User: A methionine on the target touches both the first and the last helix of a 66-residue minibinder. The target is a sulfotransferase domain-containing protein from Gammaproteobacteria.

Target sequence: MTDISTSPESTLPKVTRVYQNHHIDSTRWQVLKPRPDDIIVATTQKSGTTWVQKIVSLLIFQNEEPSGPFHDISVYVDMRLSDREELAKTLEAQSHRRFLKTHLALDGFPFHPEVKHIFVSRDGRDMAMSLWNNYHNYSPDFLEMIVNYPGRVGDAFPPAGDDIHEFLDNWLSKGWFDWEGDGYPYWSNLHCVKTWWEYRHLPNILFVHYADLLKDRQGQIKRIADFLNIDVTPEYLETVTEDASFDSMKKKAGQDIPMAKLFFEGGSDIFINKGTNGRWKDVMTPEQLALYDRRIEALLTPECAHWLEHGGTIE

Starting binder: MVDLELVLETLRNFTAEKFREIWRIYKESIATGDNSEKARLARKVVKVIYEIVADPDPDSFAFYFQ

Folding the sequences together gives this model.
């Protein structure tokens, strides 16, 4: 009796969770009519999302200027930015090869077997440090909005206090969604990693690690280009490598982005910085590190945990 | 039909003063039930700002304004 199929369709990820809160709605992906050349940039929070979006943008456009409305926009489909009809129109209006952002765990994301997916992650301790940097720097205008936003779906996003250790204790021991046990007040990066890692050998998923981008940006850019079937000359590869450096991206952000100053004390410096790792060593207590290790052991295989901490080649 | 495009254009040269004006219009519209075009735009702008700033990776919103 061999009724269990090993066909590609039976081994593909399936949606088994619905992620809906004040910020995201995973069902919004239902409006997408996939194109074979679409690119999904799927990331855990604070693991190099903008960096990879910039790399992909530079690879797609090279020396061409896109035309039409919403060109250059990397649509964050799970975010409640607009209603579903407007989201669908924005997606259809893009005439260039689309590169779409998600923060969804794969159990909430409708995997597209003909589409290329880039999954980006980082050491969880470094993600938490980066999350705190954003979380505790909201401007007074945004804090007032958070408290008084009556159109919110679900529970309010809680403003940060002044104590990083309160944030870390919550992030390490509480989930936002019922099936999660960490990541509060966001959703679980570790659960997200687990769900994508289970399918790491599918030919249309590329794993990219923040530490590898730091160590070998040009090599990682070439790896991404090859995965996306984008030809680049050696000369243009050098250009992308320079334009995707933190210094180059920070220089462009140094042109005043008015919205950054509205949202965050410190403005655009919050968004584009040097991207350093290891700050957690001076901040997280032995008790918090033990909690982190227990969450890692509870959710991830040793091989997955090693990759999440260090990056490197996936067997 | 292209409400998101109008909202994003409104935001491209946005200032704290303009935000506070839109926020005041928004709050008044909720209190009074005002459904004027001005009130509807303010509600959409406030919604977009809230959703963007609550983003775990808000730095990527640069793709909406560059």
């Amino acid at each position: 009796m061999t009724d269990i199929s090993t066909s590609p369709e039976s081994t593909l990820p399936k949606v088994t969770r619905v992620y809906q809160n004040h910020h995201i709605d995973s069902t919004r992906w239902q409006v997408l009519k996939p194109r074979p050349d679409d690119i999904i940039v799927a990331t855990t929070q604070k693991s190099g999302t903008t960096w990879v979006q910039k790399i992909v943008s530079l690879l797609i456009f090279q020396n061409e200027e896109p035309s039409g409305p919403f060109h250059d926009i990397s649509v964050y489909v799970d975010m409640r930015l607009s209603d579903r009809e407007e989201l669908a129109k924005t997606l259809e209006a893009q005439s260039h090869r689309r590169f779409l952002k998600t923060h969804l765990a794969l159990d909430g994301f409708p995997f597209h077997p003909e589409v290329k997916h880039i999954f980006v992650s980082r050491d969880g301790r470094d993600m938490a440090m980066s999350l705190w940097n954003n979380y505790h720097n909201y401007s007074p205008d945004f804090l007032e909005m958070i408290v008084n936003y009556p159109g919110r779906v679900g529970d309010a996003f809680p403003p940060a206090g002044d104590d990083i250790h309160e944030f870390l204790d919550n992030w390490l021991s509480k989930g936002w969604f019922d099936w999660e046990g960490d990541g509060y007040p966001y959703w679980s990066n570790l659960h997200c990693v687990k769900t994508w890692w289970e399918y790491r050998h599918l030919p249309n998923i590329l794993f990219v690690h923040y530490a590898d981008l730091l160590k070998d940006r040009q090599g990682q850019i070439k790896r991404i280009a090859d995965f996306l079937n984008i030809d680049v000359t050696p000369e243009y590869l050098e250009t992308v490598t320079e334009d995707a450096s933190f210094d180059s991206m920070k220089k462009k952000a140094g042109q005043d982005i008015p919205m950054a100053k509205l949202f965050f004390e410190g403005g655009s410096d919050i968004f584009i910085n040097k991207g350093t790792n290891g700050r957690w060593k001076d901040v997280m207590t032995p008790e918090q590190l033990a909690l982190y290790d227990r969450r890692i052991e509870a959710l991830l295989t040793p091989e997955c945990a090693h990759w999440l901490e260090h990056g490197g080649t996936i067997e | 039909m292209v409400d998101l495009e109008l909202v994003l254009e409104t935001l491209r040269n946005f200032t704290a003063e303009k935000f506070r004006e839109i926020w005041r219009i928004y709050k008044e519209s909720i209190a009074t039930g005002d459904n004027s075009e001005k009130a509807r735009l303010a509600r959409k702008v406030v919604k977009v700002i809230y959703e963007i700033v609550a983003d775990p990776d808000p730095d990527s919103f640069a793709f909406y304004f560059q």

How do the two fit together?

Advisor: Every structure here is predicted, and every outcome is inferred from those structures, with nothing measured. That methionine is the target's Met259, which forms a hydrophobic surface with Leu262 and Phe263. The binder's second helix lies along the target from Asp141 to Pro150, and its loop at positions 55 to 60 reaches a polar region around the target's Lys46, Thr50 and Lys101. Each design is compared with the working design, meaning the best so far.

User: What do Tyr26→Leu and Val46→Tyr do together?

Advisor: The design ranks lower than the start. Originally, Tyr26 in the binder's second helix rests on the target's Pro150, and Val46 in the third touches the target's Tyr149. The variant has no reliable pose, so contacts cannot explain the drop.

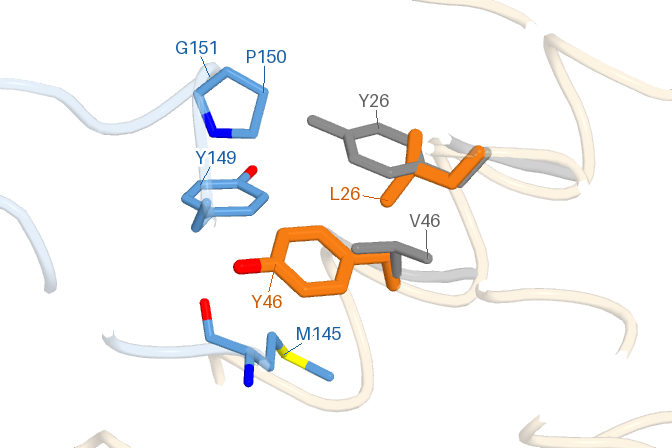
Tyr26→Leu and Val46→Tyr are laid onto the earlier pose near target Tyr149 and Pro150, with old side chains gray, new ones orange and target residues blue. Throughout, dashed lines are the polar contacts of just the one model drawn; only those that persist from model to model count as bonds in the text.

User: What about Leu4→Ser in the first helix?

Advisor: It ranks about level, so the start remains the working design. Leucine lies against the target's Leu81 and Ser82. In a shifted pose, serine touches the target's Pro69 and hydrogen-bonds to Asp72, perhaps an even trade of hydrophobic contact for polar.

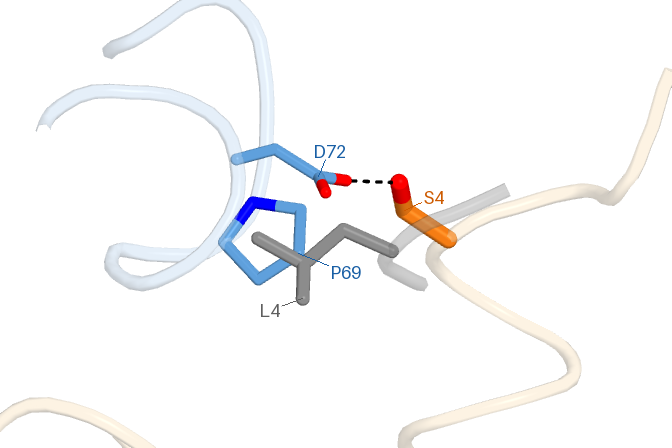
Leu4→Ser is shown by target Pro69 and Asp72, with the old binder laid onto the new pose.

User: And Tyr26→Ala?

Advisor: The rank hardly moves, and the mutation is not kept. Alanine gives up the contact with the target's Pro150, so the ring appears dispensable. That casts suspicion on Val46→Tyr in the earlier pair, although leucine at 26 need not behave like alanine.

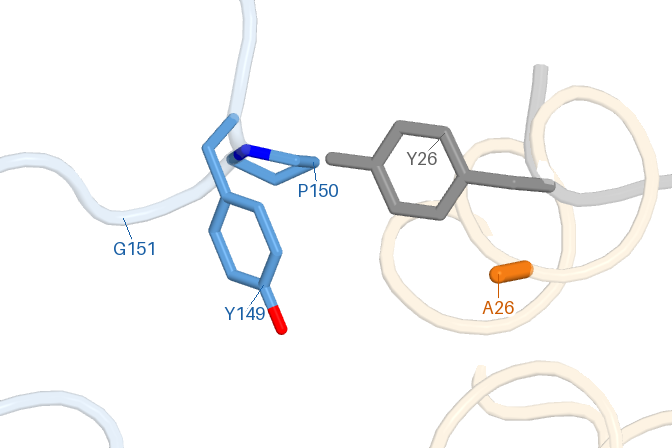
Tyr26→Ala is shown beside target Tyr149, Pro150 and Gly151.

User: How do Asp55→Thr and Ser60→Met fare in the loop?

Advisor: They are predicted to destabilize the complex greatly. In the working design, Asp55 forms a salt bridge with the target's Lys101, and Ser60 hydrogen-bonds to the same lysine. Removing both partners of a charged group could be costly, but the variant cannot be placed with confidence, and the two effects are not separated.

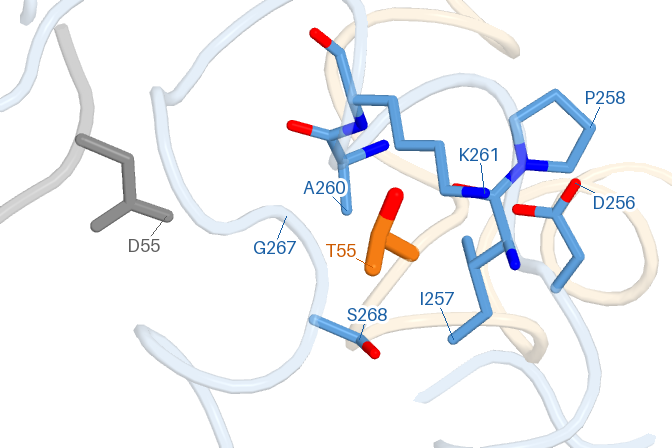
Asp55→Thr is laid onto the earlier pose, with target Asp256, Ile257 and Pro258 among the residues drawn.

User: What happens with Leu4→Ser plus Phe63→Val?

Advisor: This ranks far higher and becomes the working design. Phe63, in the fourth helix, lies against the target's Gln53, Ser74 and Phe99. The pose shifts, and valine settles among the target's Thr50, Lys54, Phe70 and Met249, while Ser4 again bonds to the target's Asp72. Since Leu4→Ser alone is neutral, valine probably drives the gain, perhaps because a smaller hydrophobic group lets the helix seat better.

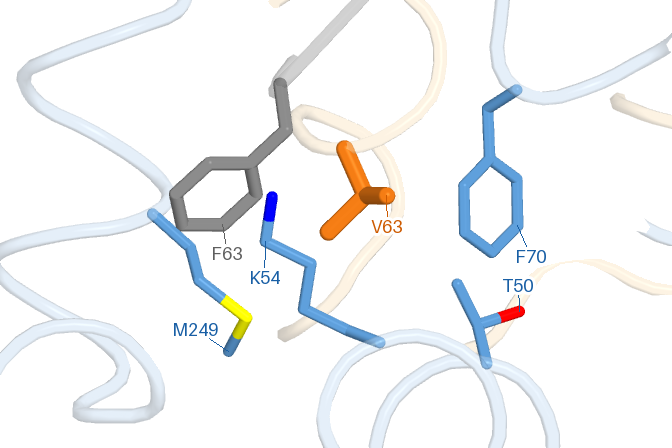
Phe63→Val is shown among target Thr50, Lys54, Phe70 and Met249, with the old binder laid onto the new pose.

User: From there, what do Arg12→Gly and Glu51→Asp do?

Advisor: The design ranks far lower. Arg12 only grazes the target's Pro258, and glycine makes no lasting contact. At 51, in the third helix, either acid touches the target's Tyr76 and Met79. These contacts explain little. Both new residues favor helices less than those they replace, so the cost may lie in the binder's fold.

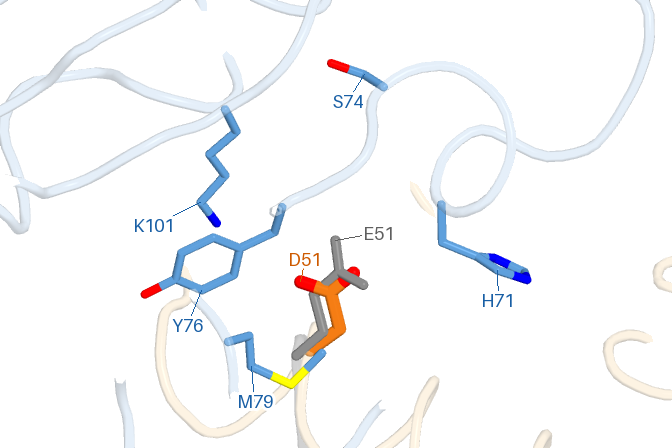
Glu51→Asp is shown near target Tyr76, Met79 and Lys101.

User: What about Ser60→Glu?

Advisor: Predicted stability is essentially unchanged, and serine stays. Both side chains touch the target's Thr50, and glutamate adds a hydrogen bond to it with no evident benefit. In this pose, the position seems to have room for a longer polar residue.

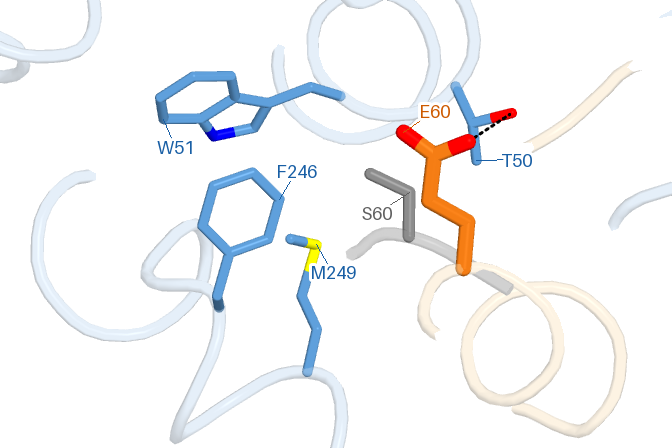
Ser60→Glu is shown with target Thr50, Trp51, Phe246 and Met249.

User: And Ser4→Leu with Phe61→Ile?

Advisor: The pair is predicted to destabilize the complex sharply. Leu4 still touches the target's Pro69 but loses the bond to Asp72. Phe61, in the fourth helix, spans the target's Ile257, Met259, Ala260 and Phe271, whereas isoleucine reaches only Phe271. Because leucine and serine rank alike at 4 in the starting background, the lost ring is the likelier cause, though it is not tested alone.

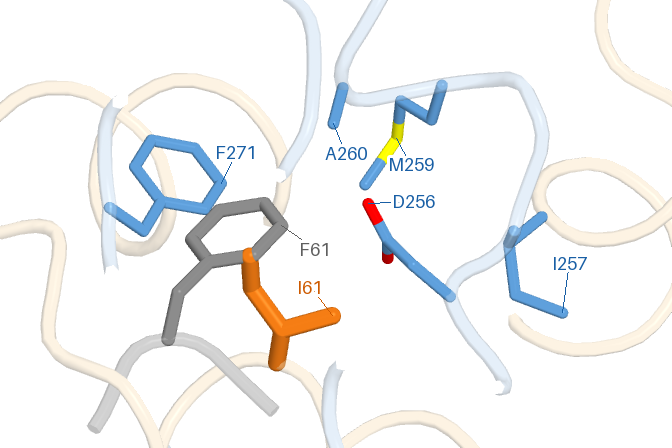
Phe61→Ile is shown against target Ile257, Met259, Ala260 and Phe271.

User: How does Gln66→Leu do at the binder's C terminus?

Advisor: It ranks lower. Glutamine hydrogen-bonds to the target's Lys54 and the backbone of Met249, and also touches Lys252 and Ala253. Leucine keeps only the Lys252 contact. Its side chain cannot form hydrogen bonds, which plausibly accounts for the loss.

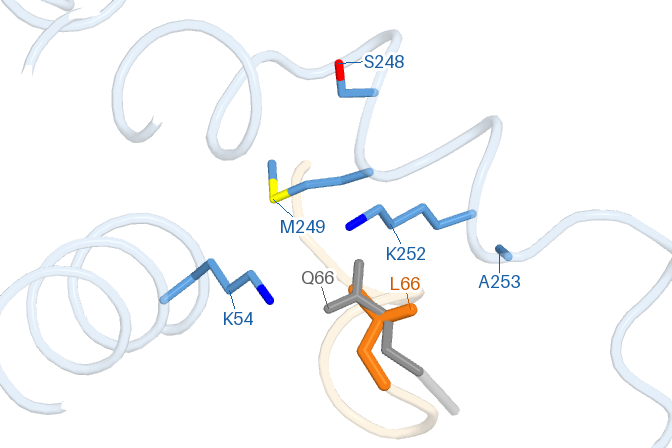
Gln66→Leu is shown near target Lys54, Met249, Lys252 and Ala253.

User: What comes of Glu51→Leu and Pro58→His?

Advisor: Together they are predicted to destabilize the complex. Leu51 keeps the target's Tyr76 and Met79 and adds His71. Pro58 rests on the target's Phe271, while histidine merely brushes Lys46 and Lys274. Losing proline's packing and rigidity may hurt the loop, but losing the charge at 51 could matter too.

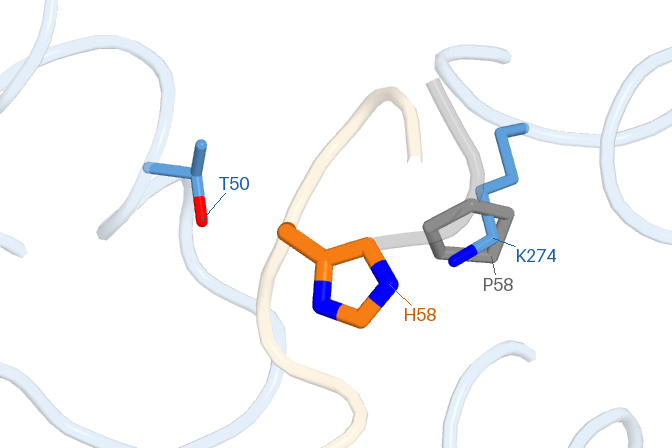
Pro58→His is shown by target Thr50 and Lys274, with the old binder laid onto the new pose.

User: What about Leu11→Met with Val53→Met?

Advisor: The design ranks about the same, and neither is kept. Either residue at 11 touches the target's Met259. At 53, methionine retains the target's Phe142, Phe263 and Phe264 and exchanges Tyr138 for Met259. Flexible hydrophobic replacements seem to be tolerated on this greasy surface.

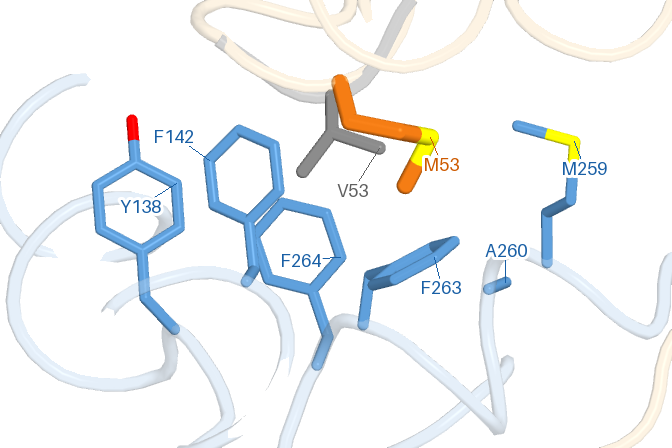
Val53→Met is shown among target Tyr138, Phe142, Met259, Phe263 and Phe264.

User: And Phe14→Leu, in the loop after the first helix?

Advisor: It is predicted to stabilize the complex and joins the working design. Both side chains contact the target's Leu262 and Phe263, so the local partners do not explain the gain. Elsewhere some contacts go and others appear, including binder Ile49 with target Met259 and binder Val7 with target His71. The smaller leucine may let neighboring helices settle differently.

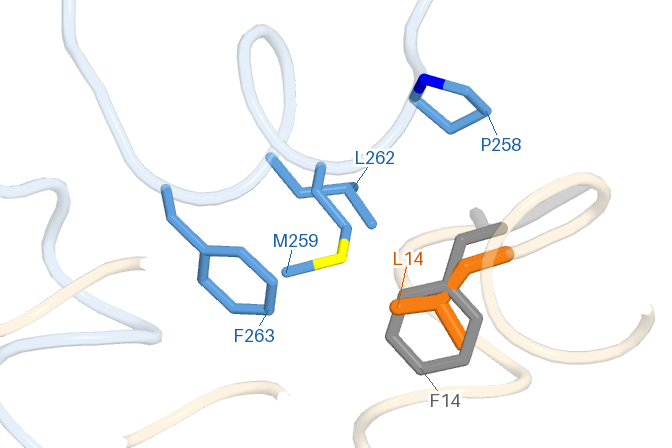
Phe14→Leu is shown beside target Met259, Leu262 and Phe263.

User: What does Arg20→His do in the second helix?

Advisor: The rank holds steady, and arginine stays. Its salt bridge with the target's Asp141 gives way to a hydrogen bond and packing against the same residue, apparently an adequate substitute.

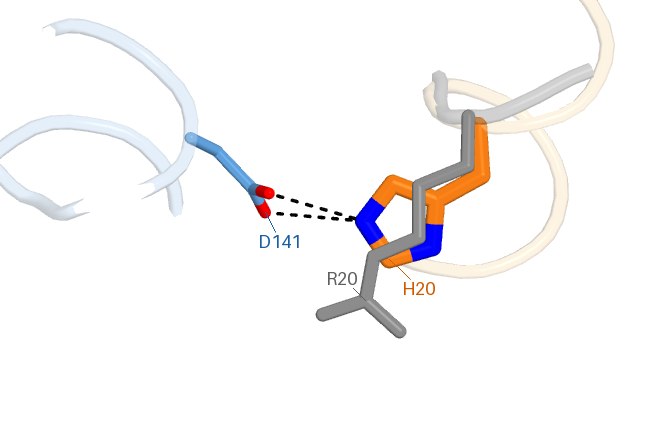
Arg20→His is shown with target Asp141.

User: And Lys27→Arg, further along that helix?

Advisor: There is no clear change in predicted stability, so lysine stays. Arginine keeps the contact with the target's Pro150 but loses the salt bridge to Glu144, which suggests that this bridge contributes little.

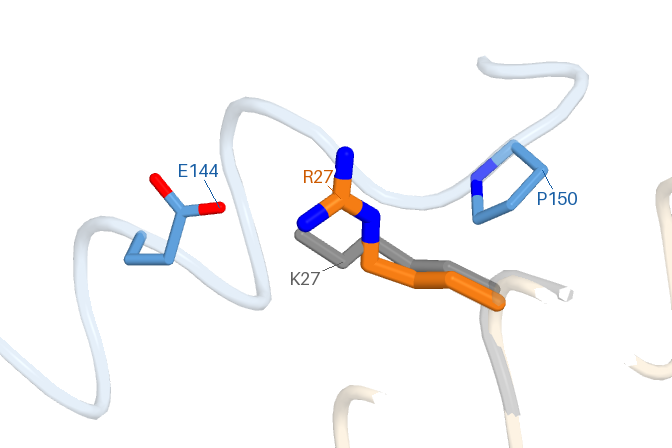
Lys27→Arg is shown near target Glu144 and Pro150.

User: How does Lys47→Ala fare in the third helix?

Advisor: It ranks higher and is carried into the working design. Lysine touches the target's Met79 and Ser82, and alanine only Ser82. Meanwhile binder Met1 gains the target's Lys89 and Thr90, and binder Val46 regains the target's Met145. A small, helix-favoring residue may fit here more easily than a long charged one.

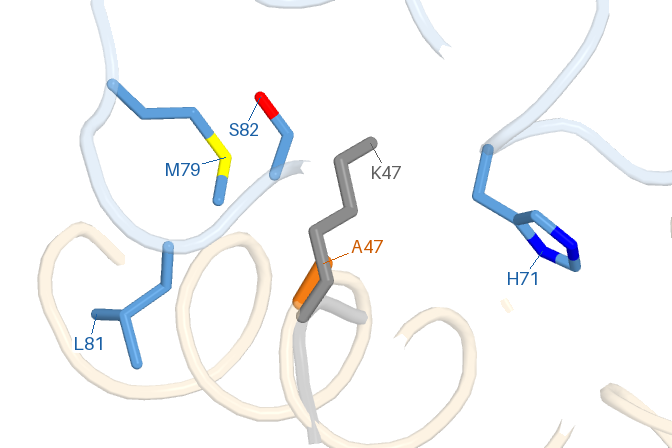
Lys47→Ala is shown by target Met79, Leu81 and Ser82.

User: What about Val2→Arg near the N terminus?

Advisor: It ranks roughly level and is not adopted. Valine only skims the target's Glu86, while arginine hydrogen-bonds to the backbone of the target's Ser67. Binder Met1 loses its contacts with the target's Lys89 and Thr90, so gains and losses may cancel.

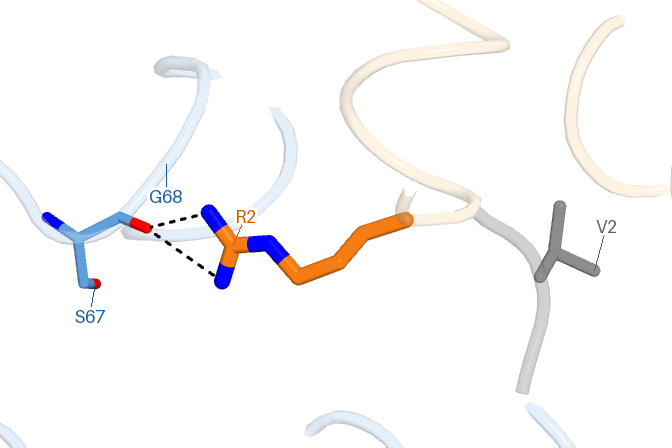
Val2→Arg is shown by target Ser67 and Gly68, with the old binder laid onto the new pose.

User: What do Leu14→Lys and Phe61→Trp do together?

Advisor: They are predicted to destabilize the complex severely. Leu14 lies on the target's Leu262 and Phe263, but lysine finds no steady partner. Trp61 keeps the target's Ile257 and Phe271 and adds Met259 and Ala260. A charge facing a hydrophobic patch is a plausible cause, although tryptophan's bulk may also contribute.

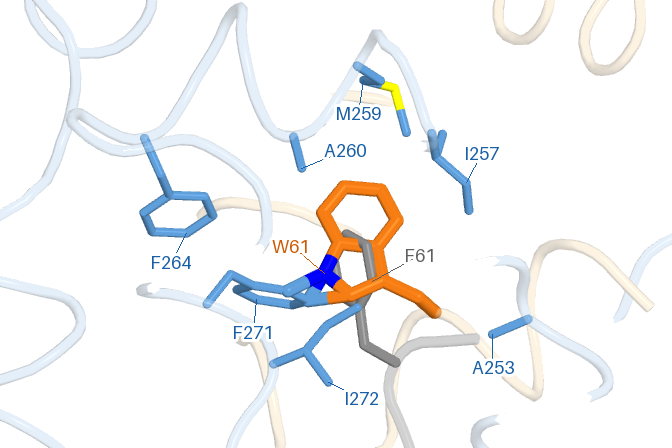
Phe61→Trp is shown among target Ile257, Met259, Ala260 and Phe271.

User: Which design is best overall?

Advisor: The one carrying Leu4→Ser, Phe14→Leu, Lys47→Ala and Phe63→Val. It ranks far higher than the start, and its interface is predicted with confidence.

Final binder: MVDSELVLETLRNLTAEKFREIWRIYKESIATGDNSEKARLARKVVAVIYEIVADPDPDSFAVYFQ

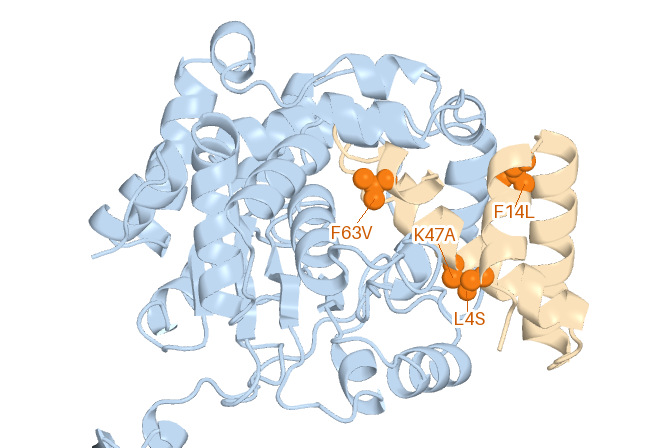
The whole final complex is shown with the target pale blue, the binder pale orange and the side chains that differ from the start as orange spheres.

User: So what does this target want from a binder?

Advisor: The predictions favor compact side chains at several binder positions: valine at 63 against the target's Phe70 and Met249, leucine at 14 on the target's Leu262 and Phe263, and alanine at 47 beside the target's Ser82. At 66 they prefer a hydrogen-bonding glutamine to leucine. Binder positions 11 and 53 also cover hydrophobic surface, and they accept methionine together.

With less certainty, because the evidence comes from paired mutations, they favor keeping binder Phe61 and Pro58, along with Asp55 opposite the target's Lys101. The substitutions tried singly at binder positions 2, 4, 20, 26, 27 and 60 make little difference, even when they add a hydrogen bond.

The combinations to avoid are those that rank lower: Leu26 with Tyr46, Thr55 with Met60, Gly12 with Asp51, Leu4 with Ile61, Leu51 with His58, and Lys14 with Trp61. Overall, the predictions favor a binder that preserves its acidic loop and its helices and meets the target's hydrophobic patches with nonpolar side chains of fitting size.